Minibinder replacements against Paracoccus ureidoglycolate lyase

Target, ureidoglycolate lyase from Paracoccus: MPGTNEMAKMAYDLVAELLSVERCSGYCDLLAQQGDTAYSRDPRENARLVIEIISAPPADPADAIFRMERHPTSAQAFIPLDDGDYLIVMCRSDAGDRPDLQDLRALIVPSNTAIQYRPGIWHVPMQTVSDPGRFCVVTNKAGTPDDCEWAETEPFTVHPKPYLKRA

Starting binder, 69 residues: MSEEDYGPDLRVRIYRDDGDDPDTLRLEFVDDDGDIYYDIVIDKENFVIDAYVNEDGEEVIIESEAEEE

A model of the two together, with the target as the first chain:
């Protein structure tokens, strides 16, 4: 009922921040036309580069997030194909090899910037800030269960604030 | 063993807002010899993906028409 809702949100109610190199460090790379970004190849012999186009819905801060995914052996690139800002939500693993919610990061990324998650980084499925958007997604897959791992989490919410207006 | 072997075999870069064809994005994966290993061309207008793999490359799988899972 009413009192539970307010108390439960304080520890796990994030406001997204603007993208910066510092905020991505250790989680993802920003893909650059110059100064080539290192790419970690999937060590599994039968993995292949898989390229697909997806449609991502806008984030809804009223919807709590209950799970995250990772690709343990593959980098995963997201190249935005539309003009809208998008939201990335990610974290490293804790000592139990689960998503570390104390390390949770939520970043607003402009559409002129593509990102690449490093292998093993926990993340939430792709979302945009305002309107649905399309992405080209590049991932290595072997067609086996170890392509993608899911973990349930304690619920959290993310509010995608448009900080770009203040820069 | 004349070269150091201590990092990823590939590097990746993206071309955006190409002046010759603004509806085309290009994603290049380059090996240590400077050769393009994967060359992925995305037609944003028609949502078509073409992929080129060099002579030593592995097959690339394109799933652009598949629904989510």
């Amino acid at each position: 009922m009413p009192g539970t809702n307010e108390m439960a949100k304080m520890a796990y109610d994030l406001v997204a921040e603007l993208l910066s190199v510092e905020r991505c460090s250790g989680y993802c790379d920003l893909l650059a036309q110059q100064g080539d970004t290192a790419y970690s190849r999937d060590p599994r012999e039968n993995a292949r580069l898989v390229i697909e186009i997806i449609s991502a819905p806008p984030a809804d801060p009223a919807d709590a997030i209950f799970r995250m995914e990772r690709h343990p052996t593959s980098a995963q690139a997201f190249i935005p194909l539309d003009d809208g800002d998008y939201l990335i939500v990610m974290c490293r693993s804790d000592a139990g090899d689960r998503p570390d919610l104390q390390d949770l990061r939520a970043l607003i990324v402009p559409s002129n910037t593509a990102i690449q998650y490093r292998p093993g980084i926990w993340h939430v499925p792709m979302q945009t800030v305002s309107d649905p958007g399309r992405f080209c997604v590049v991932t290595n897959k072997a067609g086996t269960p170890d392509d993608c791992e899911w973990a349930e989490t304690e619920p959290f919410t993310v509010h995608p604030k448009p900080y770009l207006k203040r820069a | 063993m004349s070269e150091e072997d201590y990092g990823p075999d590939l590097r990746v870069r993206i071309y955006r807002d190409d002046g010759d064809d603004p509806d085309t994005l290009r994603l290049e994966f380059v090996d240590d010899d400077g050769d393009i290993y994967y060359d992925i061309v995305i037609d944003k207008e028609n949502f078509v993906i073409d992929a080129y793999v060099n002579e030593d490359g592995e097959e690339v799988i394109i799933e652009s028409e598949a629904e989510e899972e």

The site is a largely β-stranded surface of the target. Binder strand 1 pairs with the target backbone at Thr37 and Tyr39, and strand 5 does so at Leu49 and Ile51. Between them lie hydrophobic target residues, including Ile79 and Cys136, with Asp36, Arg41, Arg48 and Glu52 around the rim. All structures and changes in binding come from prediction, not from measurement. Each mutant carries replacements in the binder and is compared with the template, the best design so far.

1. With p.Leu10Phe and p.Arg13Glu, the mutant ranks far lower and has no reliable pose. In the template, strand 1 Leu10 packs against target Tyr39 and Arg41, while Arg13 forms a salt bridge with target Asp36. Glutamate could repel that aspartate, and phenylalanine could crowd its neighbours, but the two effects cannot be separated.

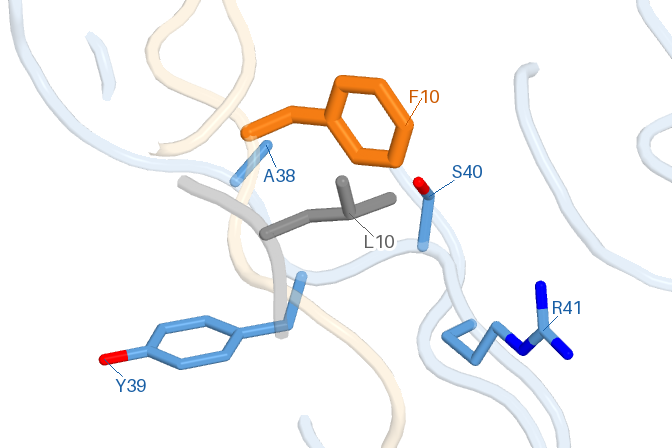
Position 10 in p.Leu10Phe beside target Tyr39 and Arg41, with the old side chain gray, the new one orange and target residues blue. Dashes in these pictures mark polar contacts in a single prediction; only those that persist from model to model count as bonds in the text.

2. The pair p.Asp9Pro and p.Ile49Arg ranks lower, and its placement is uncertain. Loop residue Asp9 normally pairs with target Arg41, and strand 4 Ile49 rests on target Ile51 and Ile53. Proline cannot make the salt bridge, and arginine would bring charge onto a hydrophobic patch. Either could be responsible.

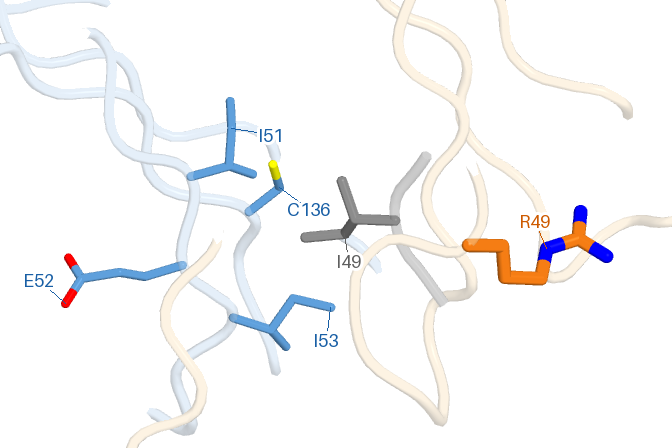
The p.Ile49Arg replacement with target Ile51, Ile53 and Cys136.

3. Combining p.Arg16Thr, p.Leu27Phe and p.Ile61Met leaves the rank about level. Thr16 gives up arginine's hydrogen bond to the backbone of target Asn112. On strand 2, Phe27 packs against target Leu31, Ala77, Ile79 and Val138, where leucine made only glancing contact. Met61 keeps strand 5 paired but leaves target Val50. Gains and losses may cancel, and the template is unchanged.

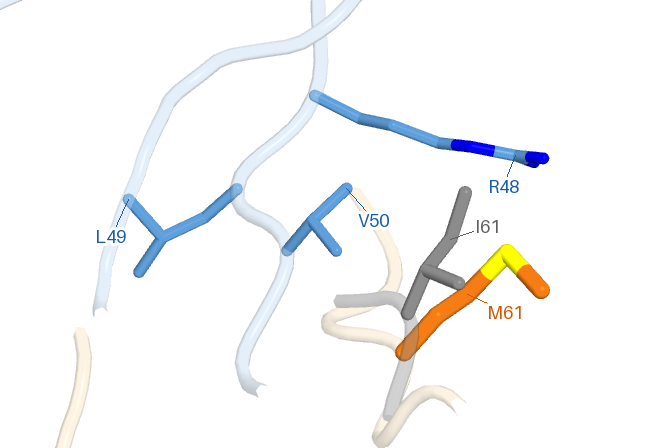
The p.Ile61Met replacement beside target Arg48, Leu49 and Val50.

4. On its own, p.Ile14Leu ranks higher and becomes the template. This strand 1 isoleucine touches target Leu31 and Ile79, whereas leucine keeps only Leu31. Binder Tyr37 also loses its hydrogen bond to target Arg41. The side chain stays hydrophobic and merely branches differently, and the contacts do not explain the gain.

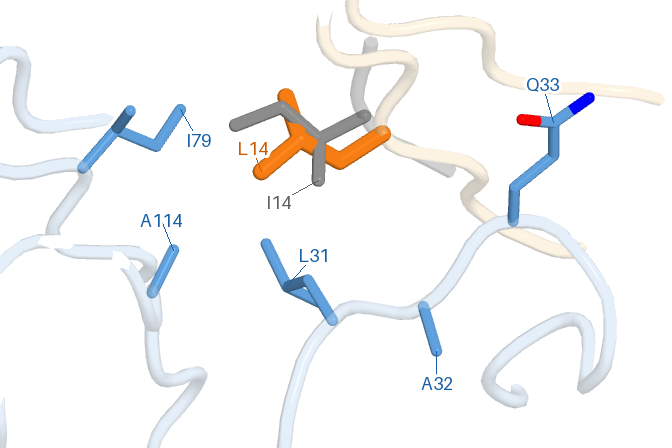
The p.Ile14Leu replacement near target Leu31 and Ile79.

5. Together, p.Glu63Arg and p.Glu68Gln rank higher, and both are carried forward. On strand 5, Glu63 sits near the like charge of target Glu52. Arginine makes a salt bridge there and extends backbone pairing to target Ile53, though it approaches target Lys141. In the tail, where glutamate had no lasting contact, Gln68 meets target Ile54, Pro125 and Met126, hydrogen bonding to the Met126 backbone. Both replacements plausibly help.

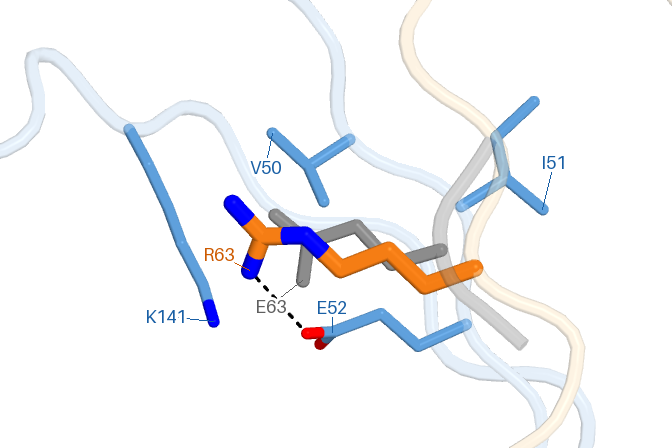
The p.Glu63Arg replacement with target Val50, Glu52 and Lys141.

6. A lower rank follows p.Ile42Val. Strand 3 Ile42 packs against target Ile79 and Cys136, but valine only grazes target Leu81 and Cys136. Binder Ile49 also loses Cys136. Although some contacts appear elsewhere, the shorter side chain probably leaves this hydrophobic patch underfilled.

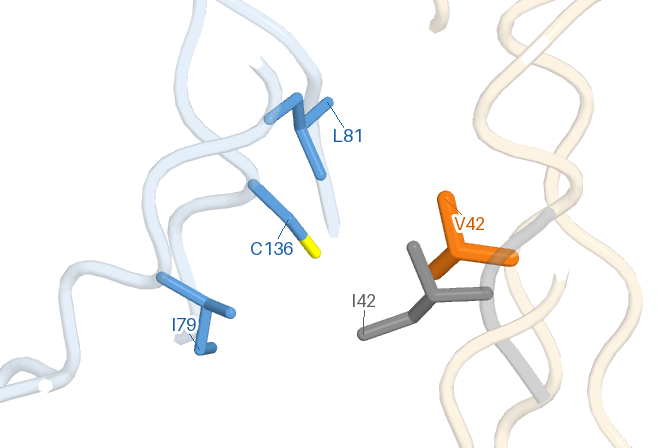
The p.Ile42Val replacement facing target Ile79, Leu81 and Cys136.

7. The mutant with p.Phe47Gln and p.Glu69Pro ranks lower. Strand 4 Phe47 lies against target Leu81 and Arg134, while glutamine keeps Arg134 and trades Leu81 for Ile53. The terminal residue, loosely engaged as glutamate, meets target Ile54 as proline. Binder Ile42 and Ile49 also lose packing. Removing the ring may loosen the hydrophobic cluster, though proline's share is unknown.

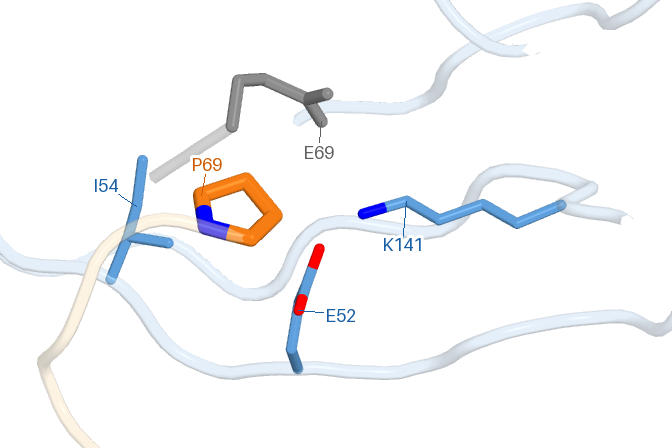
The p.Glu69Pro replacement near target Glu52, Ile54 and Lys141, with the old binder overlaid on the new pose.

8. Alone, p.Ala66Tyr ranks far lower. Loop residue Ala66 touches target Glu52 and pairs with the backbone of target Ile53. Tyrosine instead lies against target Ile53, Leu81 and Arg134, and the pose shifts. Binder Phe47 loses Leu81 and Arg134, suggesting that the new ring competes for its place.

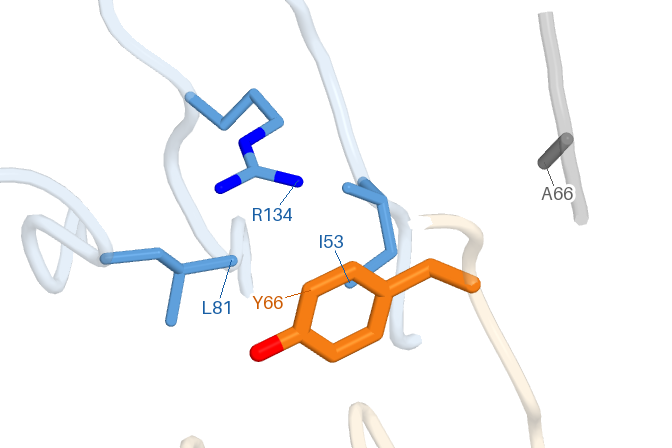
The p.Ala66Tyr replacement with target Ile53, Leu81 and Arg134, the old binder superposed on the new pose.

9. With p.Glu58Asp and p.Glu65His, both in loops, the rank is lower. Glu58 only brushes target Arg41, whereas Asp58 packs against target Arg48. His65 loses glutamate's faint contact with target Ile53. Binder Arg63 and Ala66 stop packing against target Glu52, and binder Ile49 leaves target Cys136. These indirect losses may matter more than the local changes.

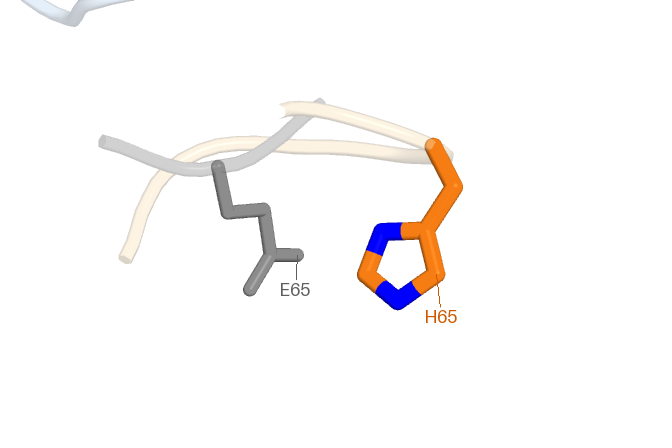
The p.Glu65His replacement, with the old binder overlaid on the new pose and no target residue near enough to draw.

10. Pairing p.Arg11Ser with p.Gly57Leu ranks far lower. On strand 1, serine still touches target Asp36 but lacks arginine's salt bridge. Loop position 57 has no stable target contact either way, although leucine may strain a turn that suits glycine. Binder Ile42 and Ile49 also lose packing. The cause remains unresolved.

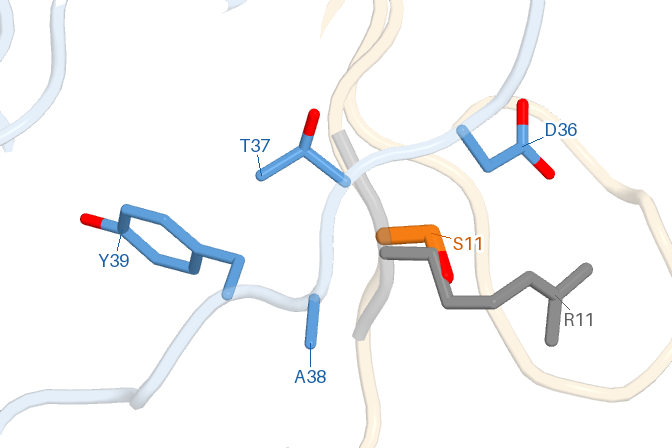
The p.Arg11Ser replacement beside target Asp36, Thr37 and Ala38.

11. The combination of p.Ile40Phe and p.Ile61Leu ranks lower. Leu61 preserves isoleucine's backbone pairing and its contact with target Val50. On strand 3, Phe40 adds target Leu49 to the existing Ile51 contact, but binder Ile42, Ile49 and Val60 each lose some packing. The ring may be too bulky for its neighbours, though it is not tested alone.

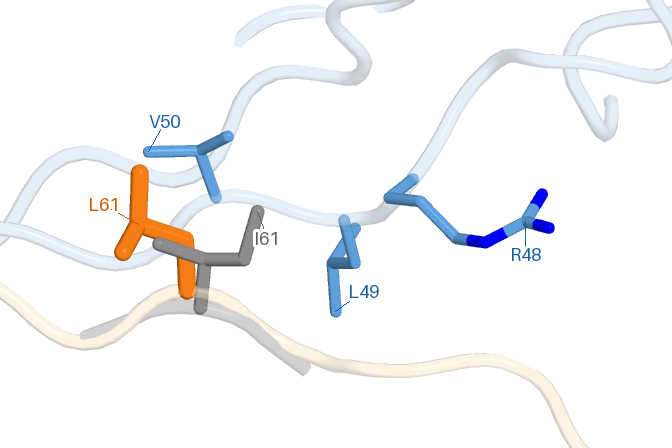
The p.Ile61Leu replacement with target Arg48, Leu49 and Val50.

12. A mutant carrying p.Leu10Val, p.Arg13Gln and p.Ala51Ser ranks far lower, with no dependable pose. Valine would shorten the reach toward target Tyr39 and Arg41, and glutamine cannot form the salt bridge to target Asp36. Strand 4 Ala51 only skims target Ile51. As in mutant 1, positions 10 and 13 change together, suggesting that at least one matters.

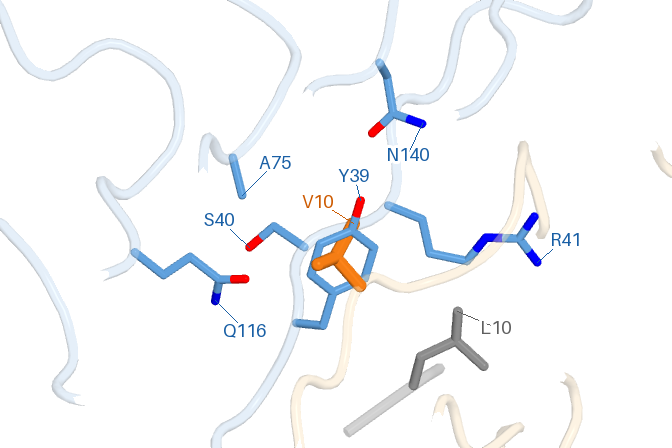
The p.Leu10Val replacement near target Tyr39 and Arg41, with the mutant laid onto the earlier design's pose.

13. The rank barely moves with p.Ile49Val. Valine keeps target Ile51 and Ile53 but no longer reaches target Cys136, and binder Ile62 gains contact with target Ile51. A smaller branched hydrophobe seems sufficient here, so losing this Cys136 contact is unlikely by itself to explain earlier drops. The template keeps isoleucine.

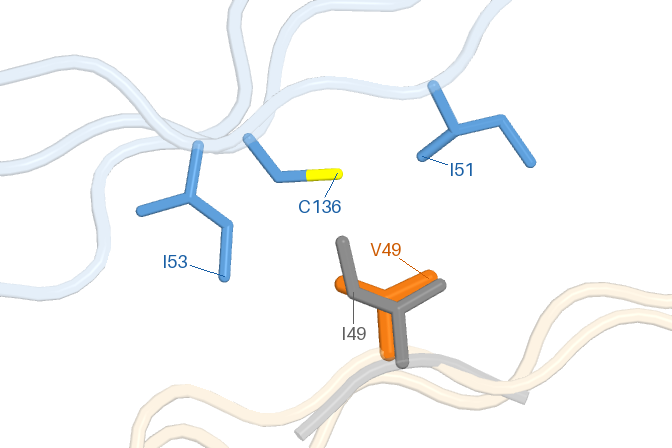
The p.Ile49Val replacement facing target Ile51, Ile53 and Cys136.

14. With p.Arg11Tyr and the reversion p.Leu14Ile, the mutant ranks about the same and is not kept. Tyr11 exchanges the salt bridge to target Asp36 for packing against target Thr37 and Ala38. Either residue at position 14 now touches target Leu31 and Ile79. Some tail contacts are lost. The Arg11 salt bridge thus appears dispensable, at least when other packing replaces it.

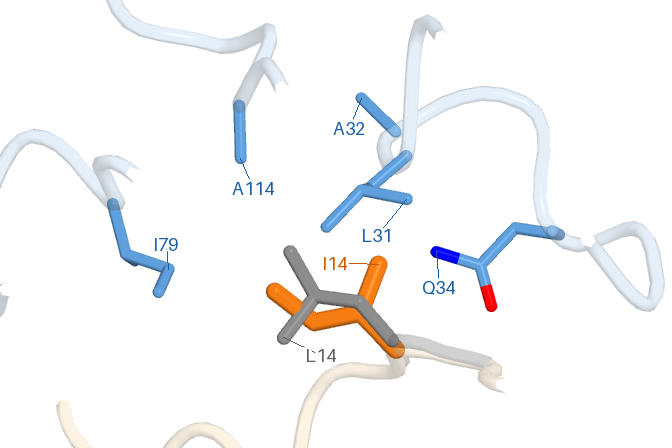
The p.Leu14Ile replacement near target Leu31 and Ile79.

15. Together, p.Tyr6Ile, p.Ile40Trp and p.Ala66Phe rank far lower. Loop residue 6 keeps target Pro43 and adds Arg41. Trp40 spreads from target Ile51 onto Leu49 and Val138. Phe66 touches target Ile53 without alanine's backbone pairing. The pose shifts, and binder Ile42 and Phe47 lose target Ile79 and Leu81, respectively. Crowding is plausible, echoing mutants 8 and 11.

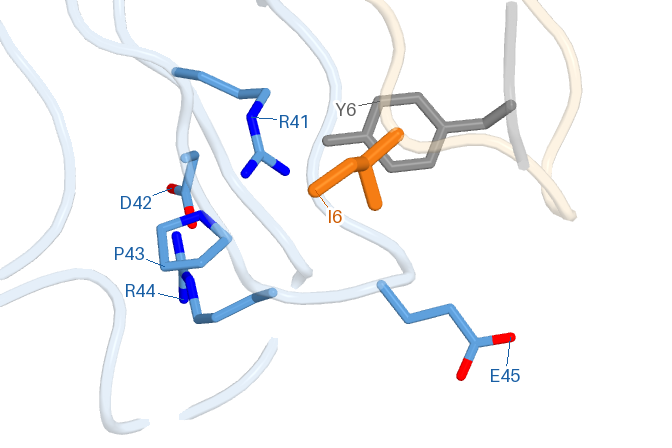
The p.Tyr6Ile replacement beside target Arg41 and Pro43, with the old binder overlaid on the new pose.

16. By itself, p.Gln68Leu ranks lower. Glutamine's contacts with target Ile54, Pro125 and Met126 disappear, including the hydrogen bond, and leucine merely grazes target Arg134. Binder Ala66 also loses its pairing with target Ile53. The polar amide appears to help position the tail in this template.

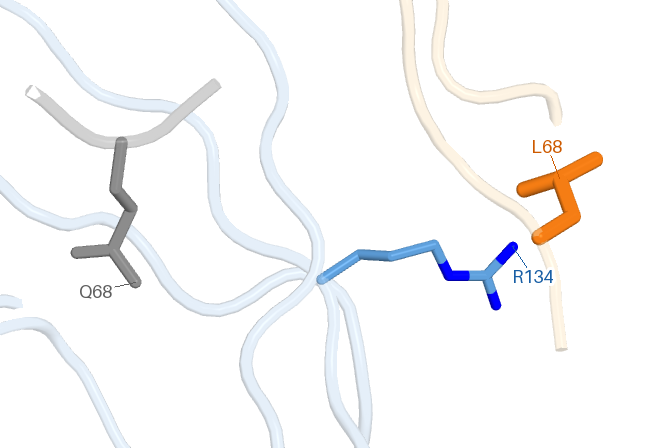
The p.Gln68Leu replacement near target Arg134, the old binder superposed on the new pose.

17. The mutant with p.Tyr15Arg, p.Tyr37Glu and p.Ala66Val ranks higher and becomes the template. Strand 1 position 15 has no persistent target contact before or after. On strand 3, Glu37 turns tyrosine's hydrogen bond with target Arg41 into a salt bridge, a plausible but unisolated source of the gain. Val66 loses alanine's backbone pairing and only skims target Ile53 and Ser55. This suggests that the aromatics at position 66 suffer from bulk more than from lost pairing.

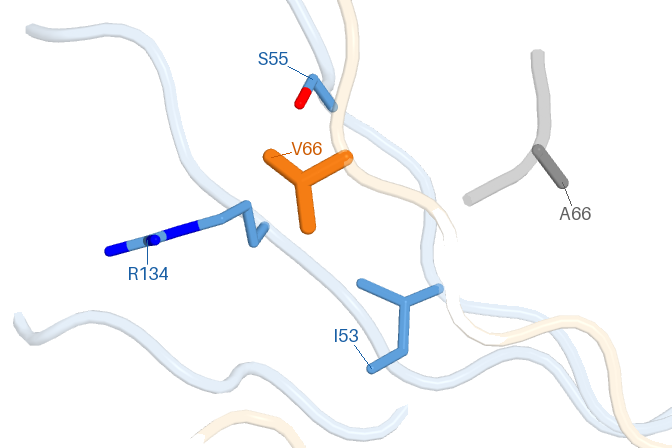
The p.Ala66Val replacement near target Ile53, Ser55 and Arg134, with the old binder overlaid on the new pose.

18. Combining p.Val12Phe and p.Ile49Tyr ranks lower. Phe12 keeps valine's strand 1 contacts with target Thr37 and Tyr39 and adds Leu31. Tyr49 loses isoleucine's hold on target Ile51, Ile53 and Cys136, while binder Ile42 and Phe47 also lose packing. Tyrosine may fit this cluster poorly, although Phe12 could contribute.

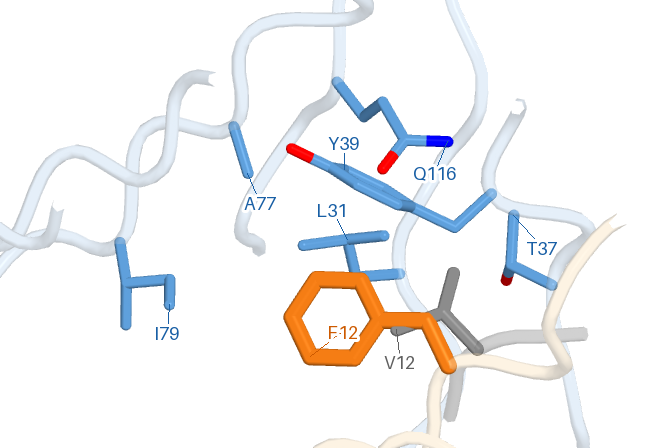
The p.Val12Phe replacement with target Leu31, Thr37 and Tyr39.

The best design is mutant 17, which ranks far higher than the start and has a confidently predicted interface. It carries p.Ile14Leu, p.Tyr15Arg, p.Tyr37Glu, p.Glu63Arg, p.Ala66Val and p.Glu68Gln.

Final binder: MSEEDYGPDLRVRLRRDDGDDPDTLRLEFVDDDGDIEYDIVIDKENFVIDAYVNEDGEEVIIRSEVEQE

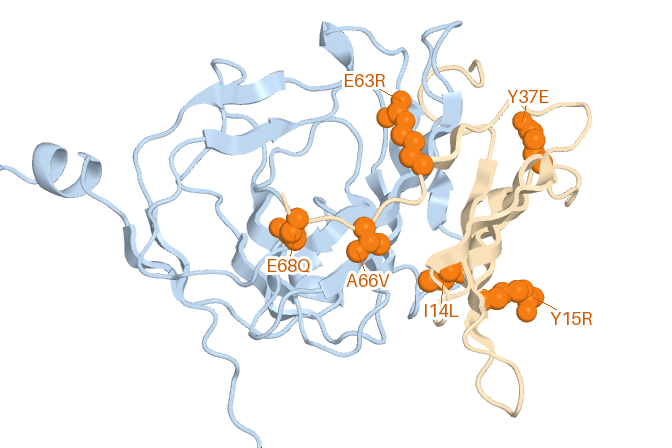
The final complex, with the target pale blue, the binder pale orange and side chains that differ from the start as orange spheres.

The predictions favor a binder that pairs backbones on both sides of the site: Leu10 and Val12 with target Tyr39 and Thr37, and Ile61 and Arg63 with target Leu49, Ile51 and Ile53. Between these strands, they favor closely fitted hydrophobic side chains. Binder Leu14 covers target Leu31 and Ile79, Ile40 meets Ile51, Ile42 reaches Ile79 and Cys136, and Phe47 lies on Leu81 and Arg134. Binder position 49 accepts isoleucine or valine against target Ile51 and Ile53.

At the rim, the predictions favor complementary charges: binder Asp9 and Glu37 for target Arg41, Arg13 for Asp36, Glu58 for Arg48, and Arg63 for Glu52, although none is tested alone. In the tail, they favor a small residue at 66 and glutamine over leucine at 68, even though neither position is a firm contact in the final model.

The clearest things to avoid are shortening Ile42 and placing a bulky aromatic at 66. Combined replacements also caution against aromatics at 40, arginine or tyrosine at 49, removing the Phe47 ring, and changing Leu10 and Arg13 together. A larger side chain that adds contacts can still lower predicted binding, apparently by displacing neighbours that already fit.